The target is an IclR family transcriptional regulator from Actinomycetes.

Target sequence: MSTEMSMDAQPGGQESIGRPGVQSVQRAIQLLEVLAAAQSPQTMQSLALKLGCSPSTAHRIAVTLAQGNLLEFNPLTKRYSLGVGITKLAQRRAEQIDLGSVAQPYMDELREQVLETTSLWTRAGDSKICVACSDSTYTIRQYLQIGTRVPMADLSAGSRVLLADEDPESLRALMADWYPEMASDEISDFLSSTASVRSTGLSLLPEENANRVHPDVSTMAAPVFDSSGTIVAALVVAGPVTRFTADAMKRAAGAVLGCARDISTALGAG

Starting nanobody, numbered sequentially along the chain: QVQLVESGGGLVQVGGSLRLSCVVSGSIFDMYLMGWYRQAPGKRREMVADINSSGRARYAGSVKGRFTISRDNAKKTSYLQMNNVKPEDTGVYYCRLLSSSFYWGQGTQVTVSS

Modelled complex:
Amino acid sequence: MSTEMSMDAQPGGQESIGRPGVQSVQRAIQLLEVLAAAQSPQTMQSLALKLGCSPSTAHRIAVTLAQGNLLEFNPLTKRYSLGVGITKLAQRRAEQIDLGSVAQPYMDELREQVLETTSLWTRAGDSKICVACSDSTYTIRQYLQIGTRVPMADLSAGSRVLLADEDPESLRALMADWYPEMASDEISDFLSSTASVRSTGLSLLPEENANRVHPDVSTMAAPVFDSSGTIVAALVVAGPVTRFTADAMKRAAGAVLGCARDISTALGAG
Amino acid sequence: QVQLVESGGGLVQVGGSLRLSCVVSGSIFDMYLMGWYRQAPGKRREMVADINSSGRARYAGSVKGRFTISRDNAKKTSYLQMNNVKPEDTGVYYCRLLSSSFYWGQGTQVTVSS
């Protein structure tokens, strides 16, 4: 079967398709993607144009998808949008995703590059829970088990990533409750550092005295996003302050960011 | 359920010494940070000292050199040794623990008499 999928931009289409698929299925997928990207419900004519096929072909595909509740048709406006079946499929997929299993191969590759223990953490109330780990091969290393629960009041790099989407007033209240002695400007500095995580992609805590709970461990962390753009995990690299220095963190930054992006893409981000 | 019970409070003369103890009971995994706070009447609760699991201690400036915090992990106990006490040390002293969450004790009264 000699079917090559034609893309709008000539060079890119041939790289992504190694073997032809079922044309009507490929067009159905494309139709869903067109509607997902659209700002408003679409007419059949618009869909046919964007698919690069006849209106009768687009109509047959759209009707089939609508019968499965993957599209919704408004008979008054004659326009199509994504149907409730999309929501149900997304919910079932989200319930089935084991974040640790998805992330593990990327984390193993990261650990091979940075040589320090890598771990993945999710938030549970005021704590974080390790859901995946790739141990360093060094004798002296950060040692973690899946299921380890650590309070976010440790203010580690992973905790700062998991708190990055917290409402600023709520975060200020948490800090005041956790550390009543913390000065107002110190709290403001913390809030600024957590707020910058989304823009910089990293939280870095080298050999600083600020990590009073774990003073001998340096950490760096990056957020992992789900398909909605929500931070659902923190990817952490941790090691002894004497080895995992600020310079080592600078060298690791690209690999950490790449790993976090790969995990996020696997979860449907972007 | 986790409980923190302070003991050793009471009346002490200016310049004297007192040792506070805090025993942690209940199901806990790790004691990441153990500490002492105090509250004088009409004032905010303030940090006095804390000590992490590696034994590194921190002190408020007003007590540094006079107070010593320590911990005994096997007994799940922290101690605050208060030496050369001053009238401004008077207040209710609260034990604090960071484990899965932060916990407070009930408090023990320390009164420094002139």

All structures and binding effects described here are computed predictions, not experimental measurements.

## Candidate 1: Ser100 to Asp

The binder's Ser100, in CDR3, hydrogen-bonds through its backbone to the target's Ser127. Swapping it for Asp is predicted to stabilize the complex, and this becomes the parent sequence. The same bond persists and the carboxylate gains no clear partner, so the contacts do not explain the improvement.

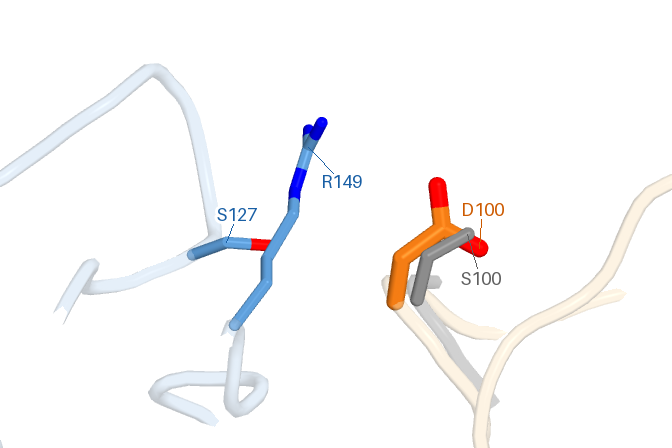
Ser100 to Asp near the target's Ser127 and Arg149, with the old side chain gray, the new one orange and target residues blue. Each close-up shows one of several predicted models, with close polar atoms joined by dashes; the description keeps to bonds found in a majority of the models.

## Candidate 2: Phe102 to Val

Phe102, also in CDR3, rests against the target's Ala153, Trp178 and Tyr179. Val here is predicted to destabilize the complex. It reaches only Trp178, and the binder shifts, making some new contacts but losing the salt bridge from its Asp50 to the target's Arg212. Val is probably too small to span this hydrophobic patch.

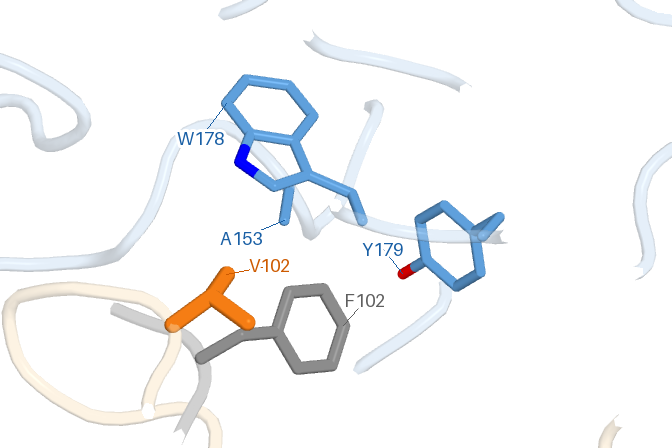
Phe102 to Val, with the target's Ala153, Trp178 and Tyr179.

## Candidate 3: Leu98 to Phe

Leu98 in CDR3 lies against the target's Pro151 and Ala153. With Phe in its place, the prediction is a strongly destabilized complex. No reliable binding arrangement emerges, perhaps because a rigid ring cannot fit the space that Leu occupies.

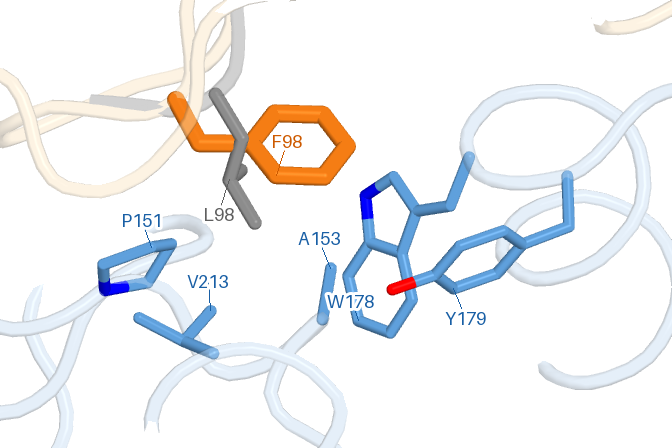
Leu98 to Phe, with the target's Pro151, Ala153, Trp178, Tyr179 and Val213.

## Candidate 4: Arg96 to Lys

The binder's Arg96, at the base of CDR3, hydrogen-bonds to the backbone of the target's Asp177 and Trp178. Swapping it for Lys is predicted to destabilize the complex severely. Lys keeps only the Trp178 bond, and other contacts go too, including the salt bridge from the binder's Arg58 to the target's Glu181. Charge alone seems insufficient: Arg's broad guanidinium can bridge neighboring carbonyls more readily than a single amine.

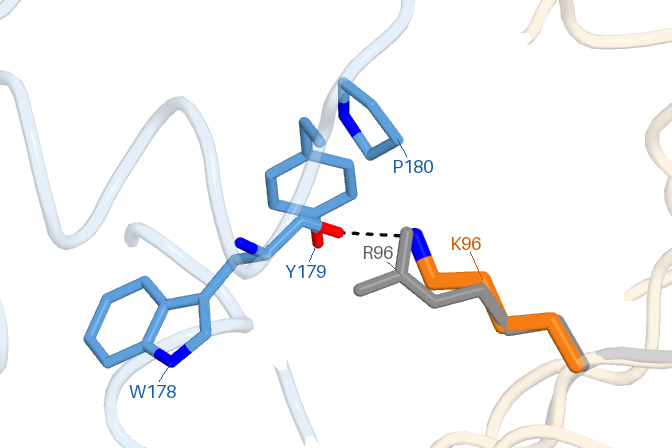
Arg96 to Lys, with the old binder laid onto the new pose beside the target's Trp178, Tyr179 and Pro180.

## Candidate 5: Ile51 to Phe, Ser99 to Thr, Phe102 to Thr

Ile51 in CDR2 and Ser99 in CDR3 only graze the target, at Arg212 and Pro151 respectively, while Phe102 covers Ala153, Trp178 and Tyr179. Together, the swaps are predicted to destabilize the complex greatly, and the binder's placement becomes uncertain. Losing the Phe102 ring is a plausible cause, given the Val result, but the effects cannot be separated.

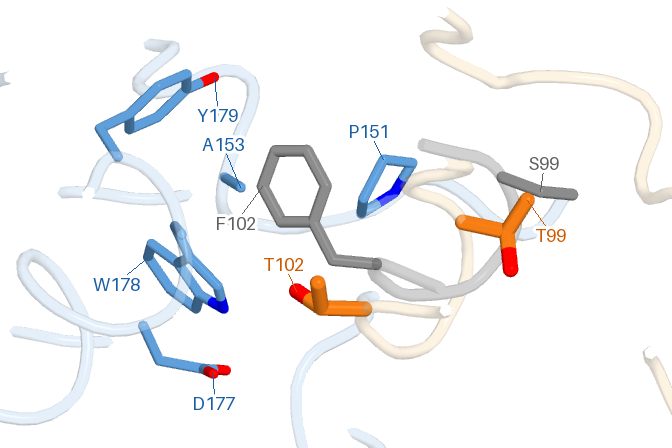
Phe102 to Thr and Ser99 to Thr, with the target's Pro151, Ala153 and Asp177 through Tyr179.

## Candidate 6: Arg96 to Tyr

Here Tyr replaces the binder's Arg96, which bonds to the target backbone at Asp177 and Trp178. A large destabilization is predicted, with no dependable pose. Like Lys, Tyr presumably cannot reproduce the guanidinium's spread of hydrogen-bond donors, and it also gives up the positive charge.

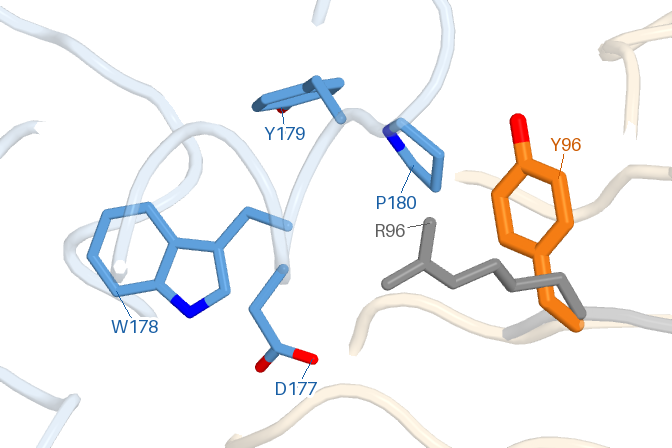
Arg96 to Tyr, laid onto the parent's pose beside the target's Asp177 through Pro180.

## Candidate 7: Tyr32 to Ala

In CDR1, Tyr32 nestles against the target's Pro151, Val213 and His214. Cutting it back to Ala is predicted to destabilize the complex sharply. The binder finds no convincing position, which suggests that it relies on the ring to link the strand carrying Pro151 with the loop carrying Val213 and His214.

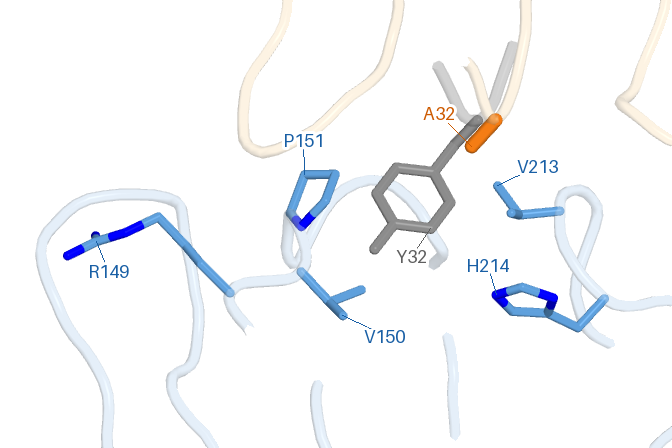
Tyr32 to Ala, with the target's Arg149 through Pro151, Val213 and His214.

## Candidate 8: Ser53 to Ile

Ser53 in CDR2 makes only glancing contact with the target's Val213. The swap to Ile is predicted to leave the complex much less stable. Ile merely brushes Val213 and His214. The binder's Arg56 gains a salt bridge to the target's Glu208, but its Asp50 loses Arg212 and its Tyr32 loses His214. The added bulk may disturb how this target loop sits against the binder.

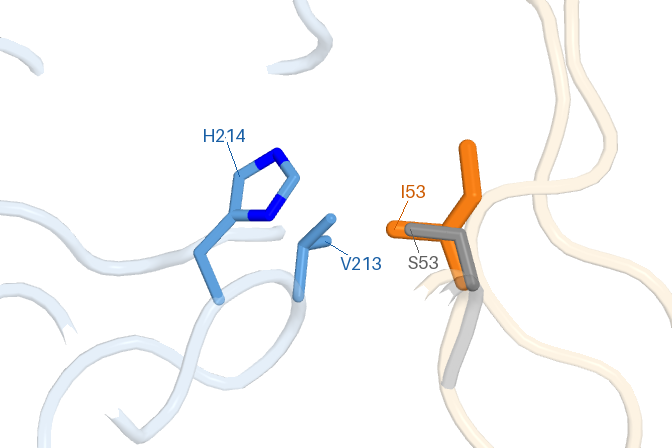
Ser53 to Ile, with the old binder laid onto the new pose beside the target's Val213 and His214.

## Candidate 9: Leu33 to Lys

Leu33 in CDR1 lightly touches the target's Arg212. Lys at this position is predicted to destabilize the complex heavily, leaving no trustworthy pose. A positive charge so near Arg212 may repel it, or compete with it for the binder's Asp50.

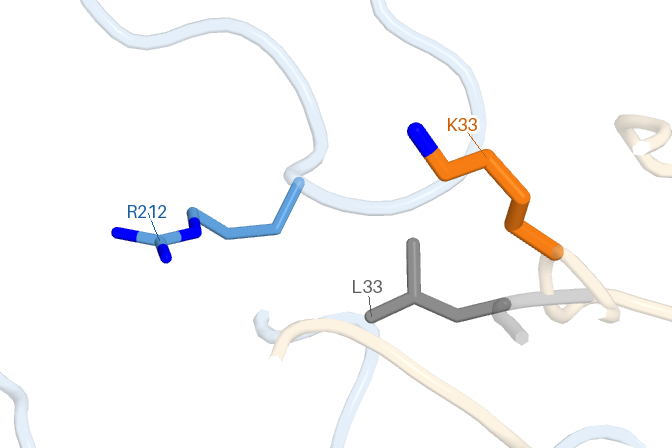
Leu33 to Lys, with the target's Arg212.

## Candidate 10: Phe102 to His

His replaces the binder's Phe102 over the target's Ala153, Trp178 and Tyr179. The predicted effect is a marked destabilization, and the binding geometry is unresolved. Being aromatic is apparently not enough: His is smaller and more polar, and this patch seems to need both size and hydrophobicity.

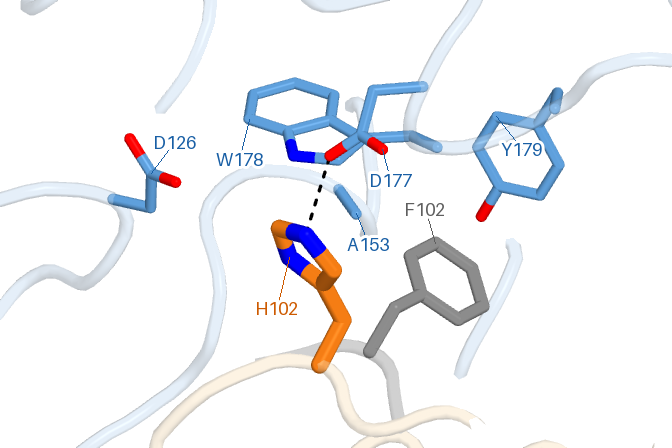
Phe102 to His, with the target's Asp126, Ala153 and Asp177 through Tyr179.

## Candidate 11: Asn52 to Tyr, Arg56 to Lys, Arg96 to Tyr

In CDR2, Asn52 hydrogen-bonds to the backbone of the target's Arg212, Arg56 bonds to that residue through its own backbone, and both lean on Pro215. Arg96 holds the target backbone at Asp177 and Trp178. The combination is predicted to destabilize the complex drastically, with no credible pose. Tyr96 has a similar effect alone, so we learn little about the CDR2 swaps.

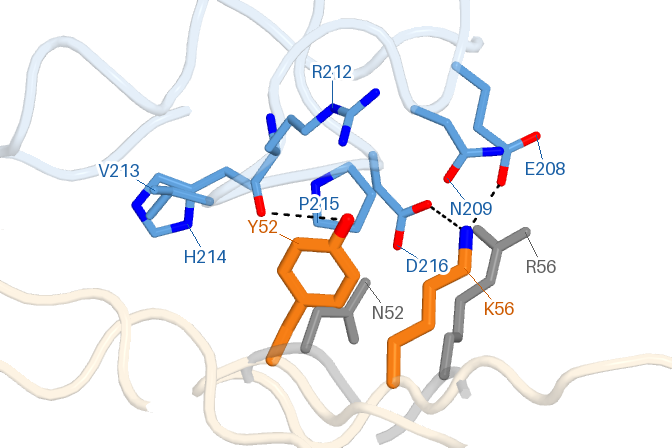
Asn52 to Tyr and Arg56 to Lys, with the target's Glu208, Asn209 and Arg212 through Asp216.

## Candidate 12: Phe29 to Gly

Phe29 in CDR1 just skims the target's Arg149. Removing the side chain is predicted to stabilize the complex, so Gly29 joins Asp100 in the parent sequence. Gly makes no persistent target contact, leaving the gain without a direct explanation. A more flexible CDR1 might settle better, and in this new parent the binder's Leu33 and Leu98 both rest on the target's Val213.

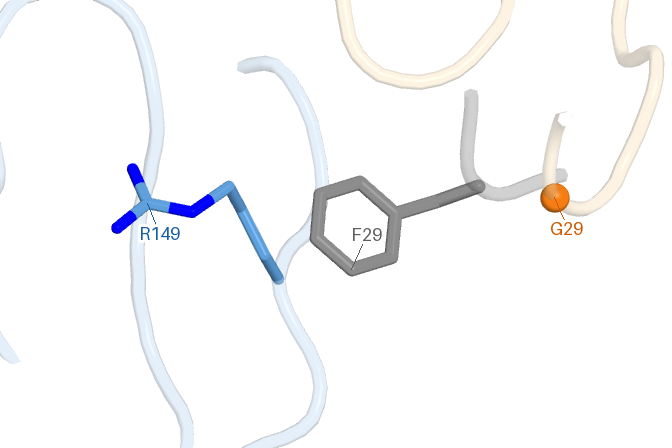
Phe29 to Gly, with the target's Arg149.

## Candidate 13: Leu33 to Gln, Leu98 to Val, Phe102 to Leu

The binder's Leu33 contacts the target's Val213, Leu98 contacts Pro151 and Val213, and Phe102 covers Ala153, Trp178 and Tyr179. These swaps are predicted to destabilize the complex profoundly, and no well-defined pose results. Each makes a hydrophobic contact residue smaller or more polar, which probably erodes the packing, though none can be singled out.

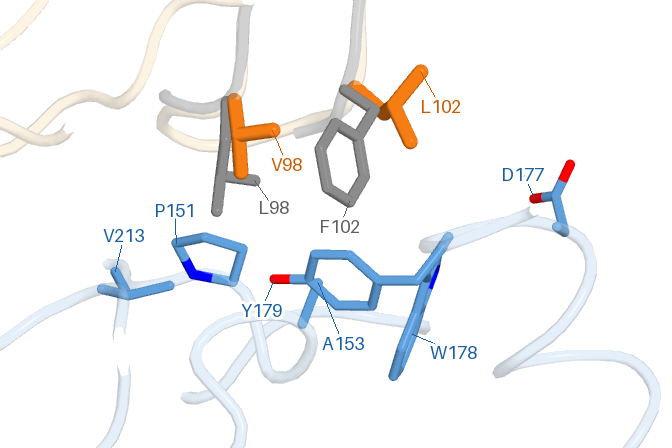
Phe102 to Leu and Leu98 to Val, laid onto the parent's pose beside the target's Pro151, Ala153, Asp177 through Tyr179 and Val213.

## Candidate 14: Arg56 to Met, Leu98 to Met, Ser101 to Ile

The binder's Arg56 bonds through its backbone to the target's Arg212, Leu98 sits on Pro151 and Val213, and Ser101 in CDR3 scarcely reaches Pro151. This set is predicted to stabilize the complex, and all three swaps enter the parent sequence.

Met56 keeps the backbone bond while removing a positive charge near Arg212. Met98 adds Ala153 to its contacts, and Ile101 lies against the target's Asp126. Long, flexible Met may follow a surface that Phe fits poorly and Val would underfill, but the credit belongs to the swaps as a group.

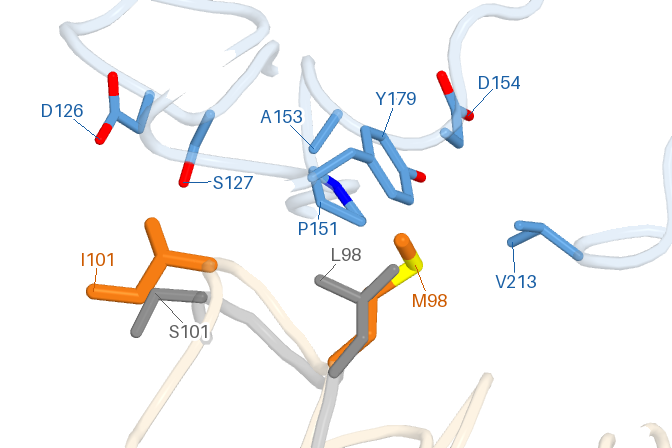
Leu98 to Met and Ser101 to Ile, with the target's Asp126, Ser127, Pro151, Ala153, Asp154, Tyr179 and Val213.

## Candidate 15: Tyr32 to Asp

The binder's Tyr32 still spans the target's Pro151, Val213 and His214. For Asp, the prediction is a greatly destabilized complex. It retains Val213 and His214 but misses Pro151. The binder's Leu33 also loses Val213, Arg96 loses Asp177, and Ile101 loses Asp126. As with Ala, a short side chain appears unable to replace the ring, and a charge probably suits this largely nonpolar spot poorly.

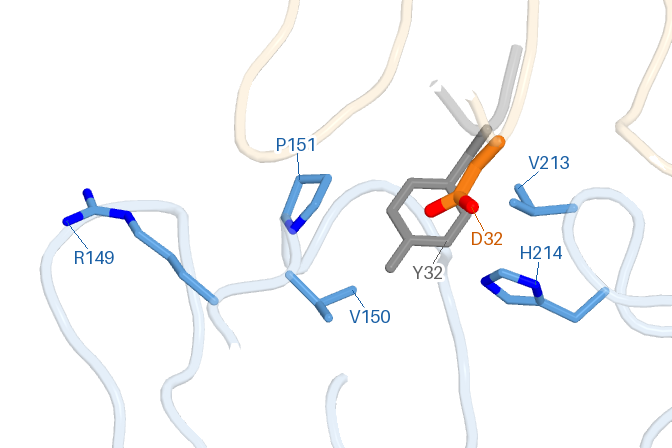
Tyr32 to Asp, with the target's Arg149 through Pro151, Val213 and His214.

## What the target wants

Candidate 14 is the best design overall, carrying Gly29, Met56, Met98, Asp100 and Ile101. Its modelled interface is confident, and it is predicted to form a far more stable complex than the starting nanobody.

Final sequence: QVQLVESGGGLVQVGGSLRLSCVVSGSIGDMYLMGWYRQAPGKRREMVADINSSGMARYAGSVKGRFTISRDNAKKTSYLQMNNVKPEDTGVYYCRLMSDIFYWGQGTQVTVSS

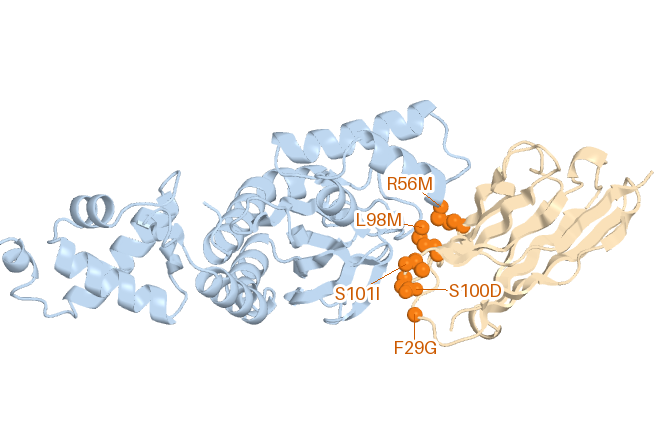
The whole final complex, with the target pale blue, the binder pale orange and side chains that differ from the start as orange spheres.

The predictions favor hydrophobic coverage of the target's Pro151, Ala153, Trp178, Tyr179 and Val213. On the binder, that means Tyr at 32, Phe at 102, Leu at 33 and a flexible nonpolar residue at 98, with Met in the best combination.

They also favor the binder's Arg96 for the target backbone at Asp177 and Trp178. The best model keeps salt bridges from the binder's Asp50 and Arg58 to the target's Arg212 and Glu181, respectively. Its Asn52 bonds to the Arg212 backbone, and its framework Tyr37 and Met47 contact Glu181. None of these supporting residues is tested alone.

The predictions leave room for change at binder positions 29, 56, 100 and 101, where the old side chains appear dispensable. They argue against shrinking Tyr32, making Phe102 smaller or more polar, replacing Arg96, or introducing a ring at 98, a positive charge at 33 or branched bulk at 53.